A binder for this bacterial YdhG-like domain-containing protein faces a chemically mixed surface, where aromatic rings and small nonpolar side chains lie among arginines and polar groups. It has to cover the nonpolar parts without stranding charges or hydrogen-bonding groups away from water. The binder here is a nanobody, numbered sequentially along its chain, as is the target. All structures and binding effects described are computed predictions, not measurements.

Target sequence: MKRRTTGTRRKATSAKANKPKTHDDYLAAVAEDKRAALQKLRQAIKSAAPKAEECVSYQVPTFRLNGRFLVAYGAATNHCAFYPGSTVKALKDELKGYDTGNGTIRFPASKPLPTGLVRKLVRLRIEETG

Starting nanobody: QVQLVESGGGSAQPGGSLRLSCAVSGSFDLLLVMGWFRQAPGKQRELVARIGIFDGSTNYADSVKGRFTISRDNGWNTVYLQSNSLKPEDSAVYYCNVIGESSSPSGAQAYWGQGTQVTVSS

Structure prediction before any mutation:
Amino acid sequence: MKRRTTGTRRKATSAKANKPKTHDDYLAAVAEDKRAALQKLRQAIKSAAPKAEECVSYQVPTFRLNGRFLVAYGAATNHCAFYPGSTVKALKDELKGYDTGNGTIRFPASKPLPTGLVRKLVRLRIEETG
Amino acid sequence: QVQLVESGGGSAQPGGSLRLSCAVSGSFDLLLVMGWFRQAPGKQRELVARIGIFDGSTNYADSVKGRFTISRDNGWNTVYLQSNSLKPEDSAVYYCNVIGESSSPSGAQAYWGQGTQVTVSS
């Protein structure tokens, strides 16, 4: 259920709601190469956090664990992004060579994040949010 | 603690320009949306412009389209509002707004600055 979806965008005045409600809805609107990379990321997150709930928050696909924000991901015009939060600092050495900043890892669709790295970031995030 | 500090307000002549800035600091896990609202005396706070973090999409109030431009730095630490062709009806207190996720169970939350006054001479 999308109880936390509070749109900051102007809606069309009638007849439509085009905002994605699920991760599947979000990914269906993303270009194929980005969709494939983000599906790989999504599966790695789920494998590391099988109890996490998927939701869409302000049009961003997110994962919540025990009601708290865990991680998120998304597509931008020129790249994909993974939002594991403050764990980016914790794994600074392993993230050398990646485009990081402000709790975000950006990557091109052609170079999906390795599953092992994603799982490690998610597990640290779980420990952080305890 | 998330803190939003606006700057760049002040007085302008009709047709003039101002550039508003909002420095965003503190700890939260994911910034989702940055934007500007304004409130004139006797009126409700209204959206001026917003920019989404993941796709860079912008949304503007009709009254400012073509005159105002929202932007941000690459690190998403600062959001800007370039306000051109100012009119007396643009006079208001302008508030920086950020929507972000934290580890809190309450979900995504809105954060507001203290506001900066923009006054355009009539």
């Amino acid at each position: 259920m999308k109880r936390r979806t509070t749109g900051t965008r102007r809606k069309a005045t009638s007849a439509k709601a085009n905002k994605p409600k699920t991760h599947d809805d979000y990914l269906a609107a993303v270009a194929e190469d980005k969709r494939a990379a983000l599906q790989k990321l999504r599966q790695a997150i789920k494998s590391a956090a099988p109890k996490a709930e998927e939701c869409v928050s302000y049009q961003v696909p997110t994962f919540r664990l025990n009601g708290r924000f865990l991680v998120a991901y998304g597509a931008a015009t020129n790249h994909c992004a993974f939002y594991p939060g403050s764990t980016v600092k914790a794994l600074k050495d392993e993230l050398k060579g990646y485009d990081t900043g402000n709790g975000t890892i950006r990557f091109p669709a052609s170079k999906p994040l390795p599953t092992g790295l994603v799982r490690k970031l998610v597990r640290l995030r779980i420990e952080e949010t305890g | 603690q998330v803190q939003l500090v606006e700057s760049g307000g002040g007085s302008a002549q009709p047709g003039g320009s101002l550039r508003l800035s909002c420095a965003v600091s503190g700890s939260f896990d994911l910034l989702l949306v940055m934007g500007w609202f304004r409130q004139a005396p006797g009126k409700q706070r209204e959206l001026v412009a917003r920019i989404g973090i993941f796709d860079g999409s912008t949304n503007y109030a009709d009254s400012v389209k073509g005159r105002f431009t929202i932007s941000r730095d690459n690190g998403w630490n600062t959001v800007y509002l370039q306000s051109n062709s100012l009119k007396p009806e643009d006079s208001a207190v302008y508030y920086c707004n950020v929507i972000g996720e934290s580890s809190s169970p309450s979900g995504a939350q809105a954060y507001w600055g203290q506001g900066t006054q923009v006054t355009v001479s009539s």

At the outset, the nanobody's L32 in CDR1 and I99 and A108 in CDR3 gather around Y58, a target loop residue. Binder residues L32 and F54 contact the target's V60, D29 and L30 lie against its F69, and L30 also reaches its Y83. The binder's E101 makes a hydrogen bond to target S57 and a salt bridge to target R64. Each candidate is compared with the baseline, the best design so far, which changes only when it is outperformed.

Candidate 1 combines N59T in CDR2 with S103E and A108N in CDR3, and predicted binding is reduced. No reliable pose emerges, so the new contacts cannot be read. Only A108 had a firm contact, with target Y58, and a larger, polar asparagine may suit that ring less well.

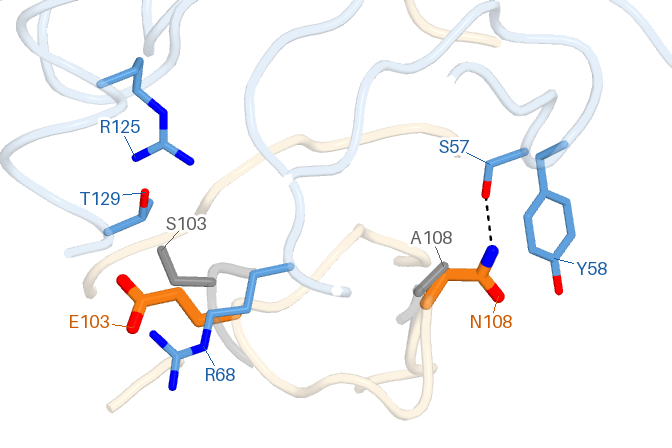
S103E and A108N near target Y58, R68 and T129, with old side chains in gray, new ones in orange and target residues in blue. Throughout, dashed lines are the polar contacts of just the one model drawn; some don't hold up in repeat predictions, and the text doesn't count them.

Candidate 2, with V33L in CDR1 and F54S in CDR2, outperforms the baseline in silico. Leucine reaches target Y58, where the shorter valine made no lasting contact. Serine trades phenylalanine's contact with target V60 for a hydrogen bond to target Y26. Either change could help, and both are carried forward.

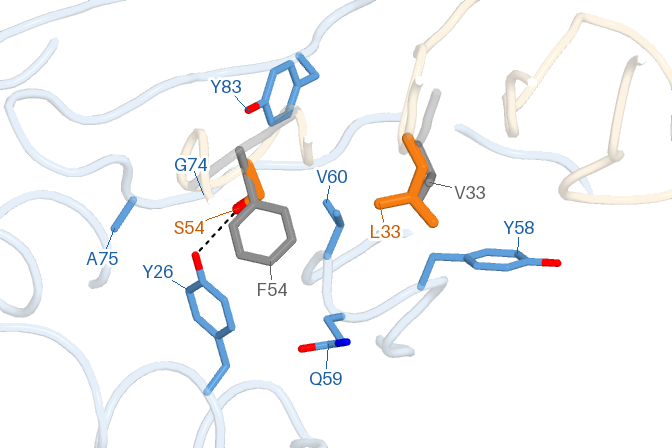
V33L and F54S with target Y26, Y58 and V60.

Candidate 3 pairs L32T with I99W and is predicted to be severely damaging. Both original side chains rested against target Y58, and L32 also against V60. The variant cannot be placed with confidence, but shrinking one neighbor of the tyrosine while enlarging another plausibly spoils the fit.

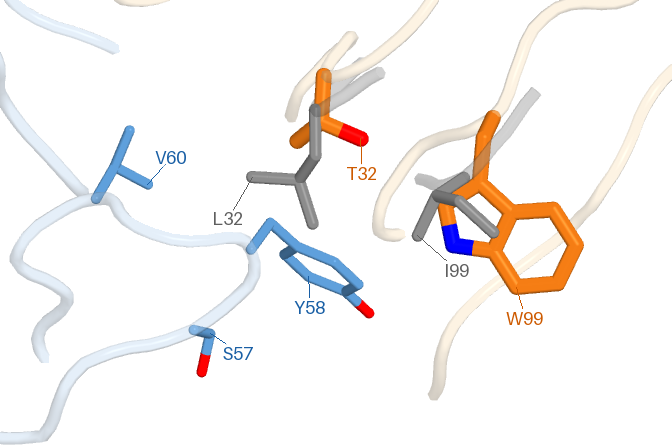
L32T and I99W with target S57, Y58 and V60.

In candidate 4, G52R and D55K in CDR2 join P105R in CDR3, and predicted binding is improved. Where glycine had no stable contact, R52 lies along target Q59 and hydrogen-bonds to the backbone of Y58, using both its long stem and its polar tip. Binder positions 55 and 105 only graze the target, before and after. Elsewhere, the binder's D29 gains contact with target R125, and S54 loses its hydrogen bond. R52 is the most visible contributor, though its effect is not isolated. All three edits enter the baseline.

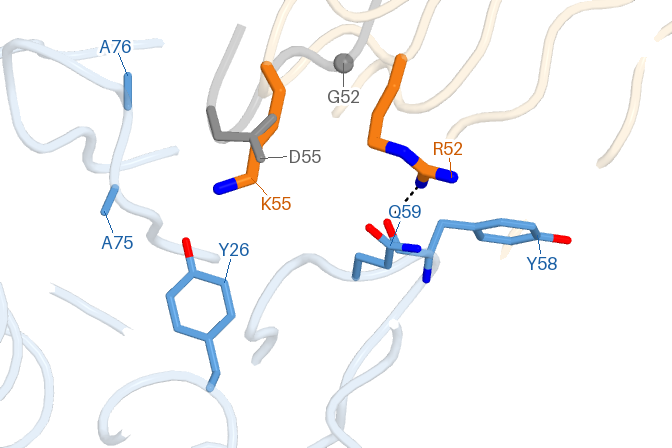
G52R and D55K with target Y58, Q59, A75 and A76.

Candidate 5 introduces S54G and, in CDR3, G100L, a pair predicted to be advantageous. Neither position makes a firm contact before or after. However, the binder's I53 now meets target Y83 and K55 meets target A76, so glycine may let CDR2 settle differently. D29 loses its packing against target R125, although a salt bridge links them in this design. Both edits are kept.

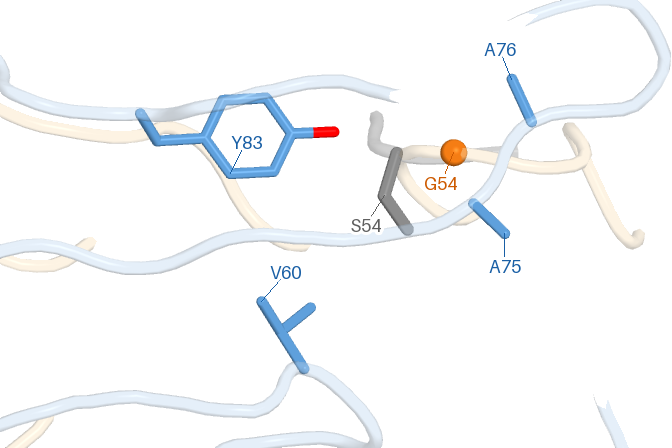
S54G with target V60, A75, A76 and Y83.

With L33V, R105P and A108G, candidate 6 underperforms in silico. The shortened side chains at 33 and 108 both fall back to glancing contact with target Y58, while position 105 stays peripheral. The binder's S103 also loses contact with target T129. Thinner coverage of the tyrosine is a likely cost.

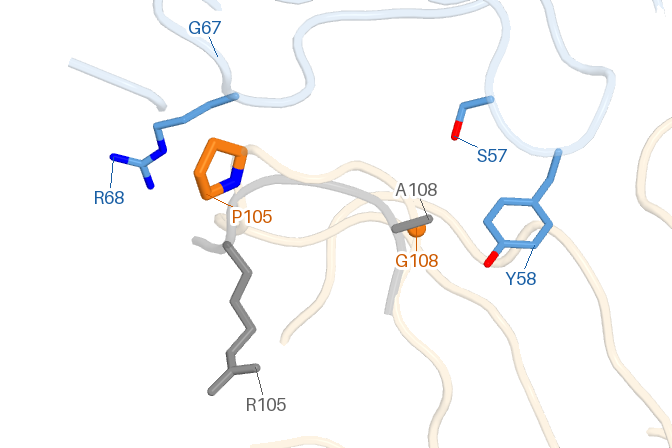
R105P and A108G with target Y58, G67 and R68.

Candidate 7 carries L30Y and S103E, and predicted binding is sharply reduced. Tyrosine keeps leucine's contacts with target F69 and Y83. Glutamate keeps the backbone hydrogen bond that S103 makes to target R68 but loses T129. The binder's R52 and I53 leave target Q59 and Y83, while its framework W76 meets target T104 and R106. This pattern suggests that the added bulk shifts the whole nanobody.

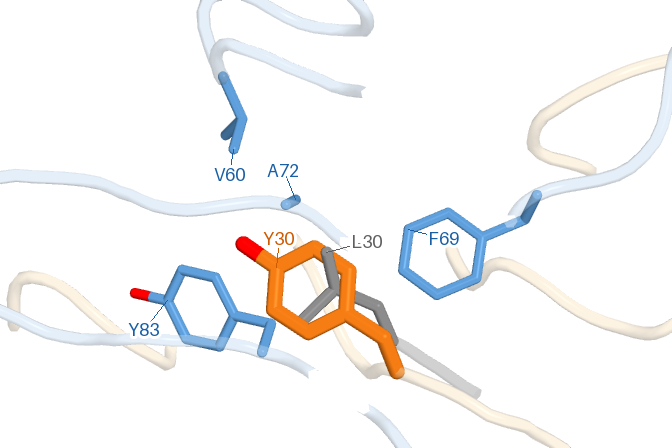
L30Y with target V60, F69, A72 and Y83.

R52E and S103T make up candidate 8, and the pair is predicted to be damaging. Threonine preserves serine's contacts with target R68 and T129, while glutamate replaces arginine's packing against target Q59 with a hydrogen bond. The shorter, oppositely charged residue at 52 is the likelier cause, and the new bond evidently does not compensate.

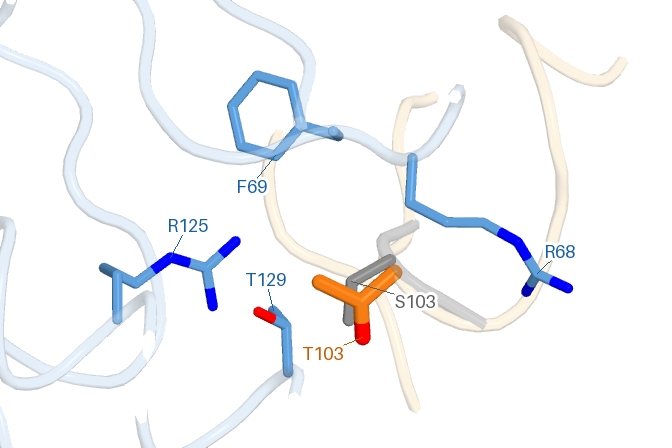
S103T with target R68, F69, R125 and T129.

Candidate 9, with D29F, L32P and I99L, underperforms badly in silico. No dependable pose is found. Phenylalanine cannot reproduce aspartate's salt bridge to target R125, proline constrains the CDR1 backbone, and the edits at 32 and 99 both alter side chains that touched target Y58. Any of these could contribute.

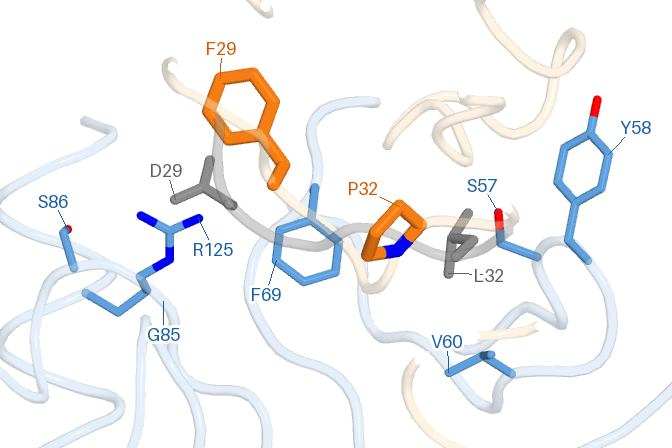
D29F and L32P, laid onto the earlier design's pose, with target Y58, V60, F69 and R125.

For candidate 10, R52L with S102I in CDR3, predicted binding is reduced. Leucine still lies against target Q59, and position 102 loses only a faint contact with target F69. The contacts explain little, though arginine's length or polar tip may matter beyond simple packing.

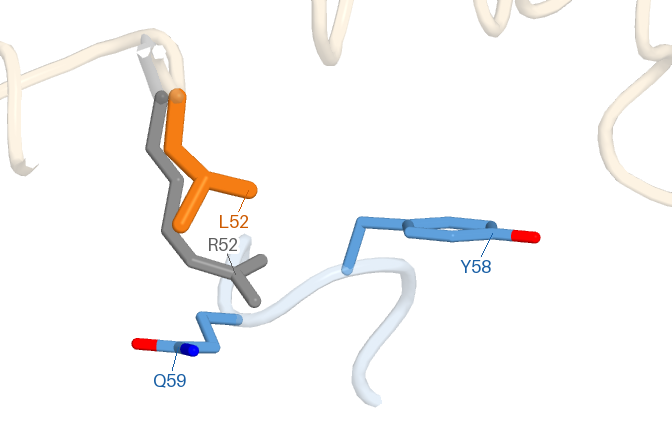
R52L with target Y58 and Q59.

Candidate 11 joins R52I to K55Y and underperforms in silico. Isoleucine only skims target Q59, tyrosine contacts target A75 instead of lysine's A76, and the binder's L33 loses target Y58. A short, branched side chain at 52 appears to substitute poorly for arginine.

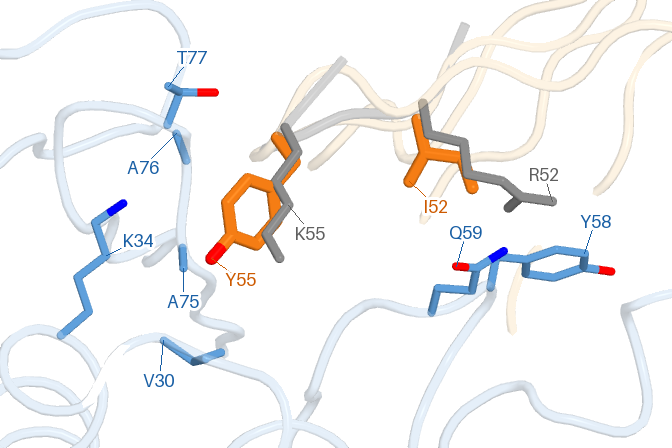
R52I and K55Y with target Y58, Q59, A75 and A76.

In candidate 12, I53L and G54P leave predicted binding essentially unchanged. Leucine maintains isoleucine's contact with target Y83, and proline fits against target G74 and A75, where glycine had only slight contacts. This stretch of CDR2 seems permissive, but the added packing brings no clear gain and the baseline stands.

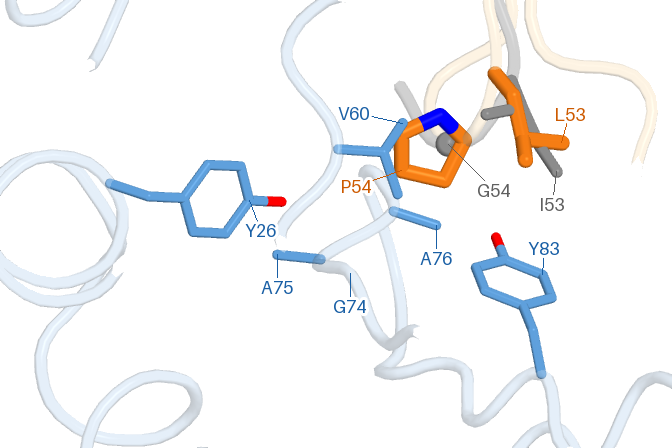
I53L and G54P with target G74, A75 and Y83.

Candidate 13 makes two CDR3 edits, E101W and G107D, which are predicted to be highly damaging. Tryptophan lies against target S57, T62 and F69 but forfeits glutamate's hydrogen bond to S57 and salt bridge to R64. D107 supplies its own salt bridge to R64, and binder D29 gains a hydrogen bond to the backbone of target S86. Meanwhile, L32 loses target V60 and S103 loses target R68 and T129. Relocating the charge apparently cannot make up for a bulky ring that disturbs its neighbors.

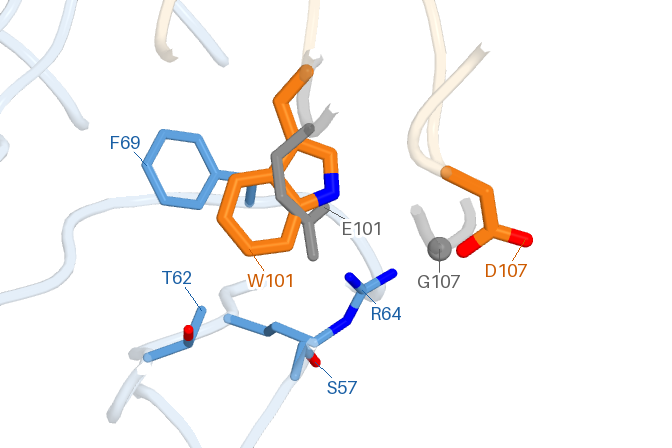
E101W and G107D with target S57, T62, R64 and F69.

Candidate 14 contains D29S and R52S, and predicted binding is greatly reduced. S29 still touches target F69 but has no salt bridge to R125, while S52 loses target Q59 and K55 loses target A76. New hydrogen bonds from binder S103 to target R125 and the F69 backbone do not offset this. Both charged side chains may matter, but their effects cannot be separated.

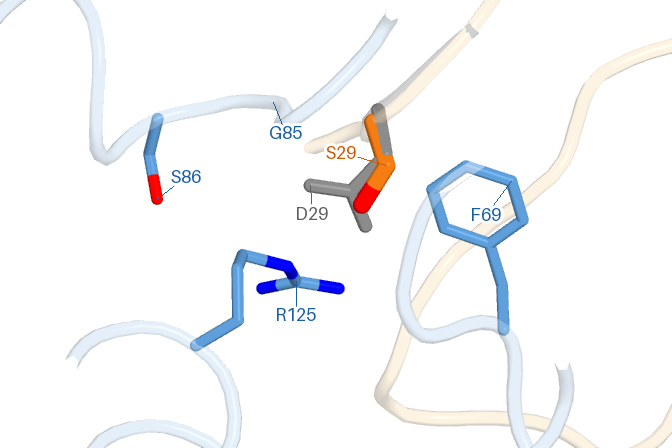
D29S with target F69, G85, S86 and R125.

Candidate 15, combining L32Y and I53V, is predicted to be tolerated. Tyrosine retains leucine's contacts with target Y58 and V60 and adds S57, while valine falls short of target Y83. Binder D29 gains target G85, but E101 loses its hydrogen bond to target S57 and S103 loses T129. Gains and losses may cancel, and the baseline is retained.

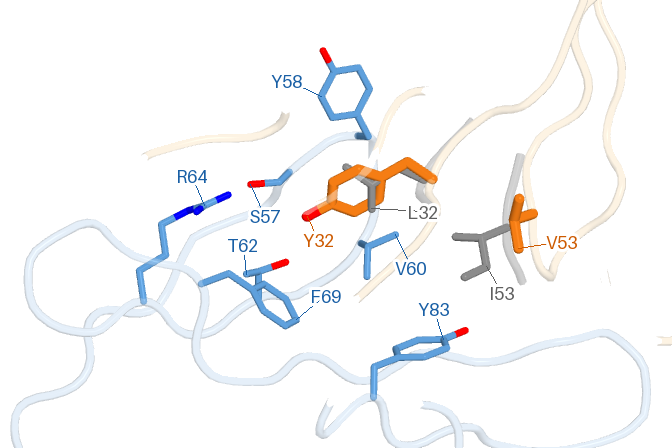
L32Y and I53V with target S57, Y58, V60 and Y83.

With K55D and R105K in candidate 16, predicted binding is about the same. Aspartate contacts target A76 as lysine did, position 105 still only brushes target R68, and binder I53 loses target Y83. The charge at 55 therefore seems unimportant. Neither edit is adopted.

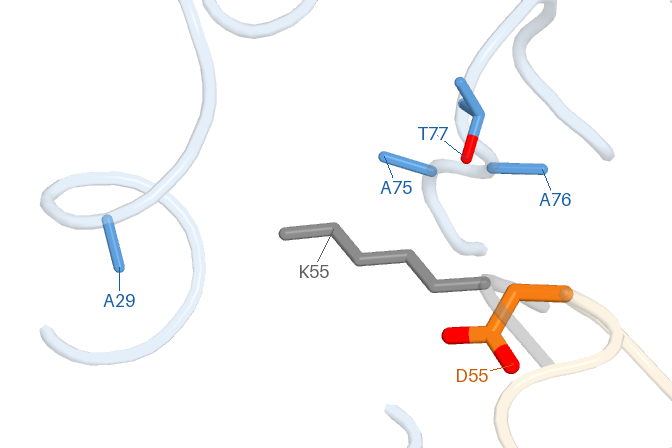
K55D with target A75, A76 and T77.

Candidate 17 applies R105P and A108G, and it underperforms in silico. Glycine lacks the methyl group that met target Y58, proline makes only passing contact with target G67, and binder S103 loses both target R68 and T129. The pair is thus unfavorable even without the L33V of candidate 6, perhaps through lost packing, a reshaped CDR3, or both.

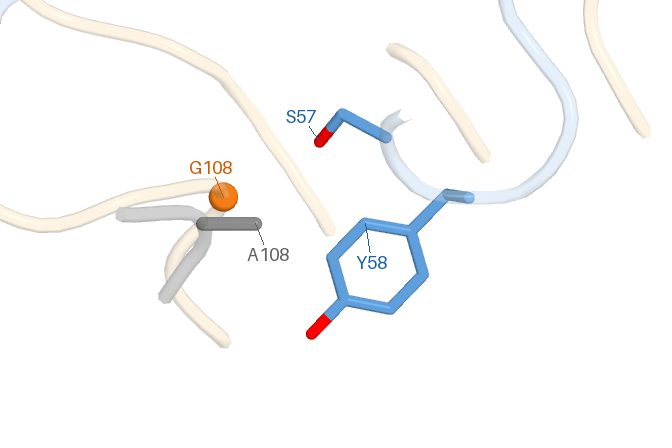
A108G with target S57 and Y58.

The best design overall is candidate 5, which carries V33L, G52R, F54G, D55K, G100L and P105R relative to the start. Its predicted binding is greatly improved, and its interface is modelled with confidence.

Final nanobody: QVQLVESGGGSAQPGGSLRLSCAVSGSFDLLLLMGWFRQAPGKQRELVARIRIGKGSTNYADSVKGRFTISRDNGWNTVYLQSNSLKPEDSAVYYCNVILESSSRSGAQAYWGQGTQVTVSS

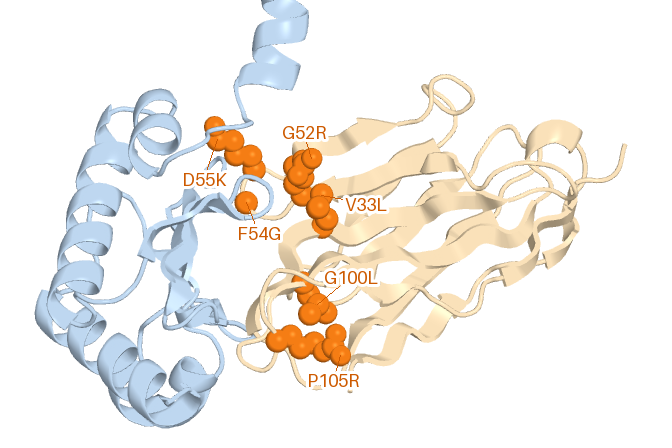
The final complex, with the target in pale blue, the nanobody in pale orange and side chains that differ from the start as orange spheres.

The predictions favor a binder that surrounds target Y58 with closely fitting nonpolar side chains, here L32, L33, I99 and A108, and covers target F69 and Y83 with L30. Position 32 appears to need a sizable side chain, either leucine or tyrosine. Around this core, they favor carboxylates at binder positions 29 and 101 to pair with target R125 and R64, arginine at 52 along target Q59, and serine at 103, where the CDR3 backbone hydrogen-bonds to target R68. Binder positions 53 to 55 allow more variety. Because the edits came in groups, these assignments remain inferences, but the predictions disfavor stripping packing from target Y58, adding bulky rings at binder positions 30, 99 or 101, and replacing the charged residues at 29, 52 or 101.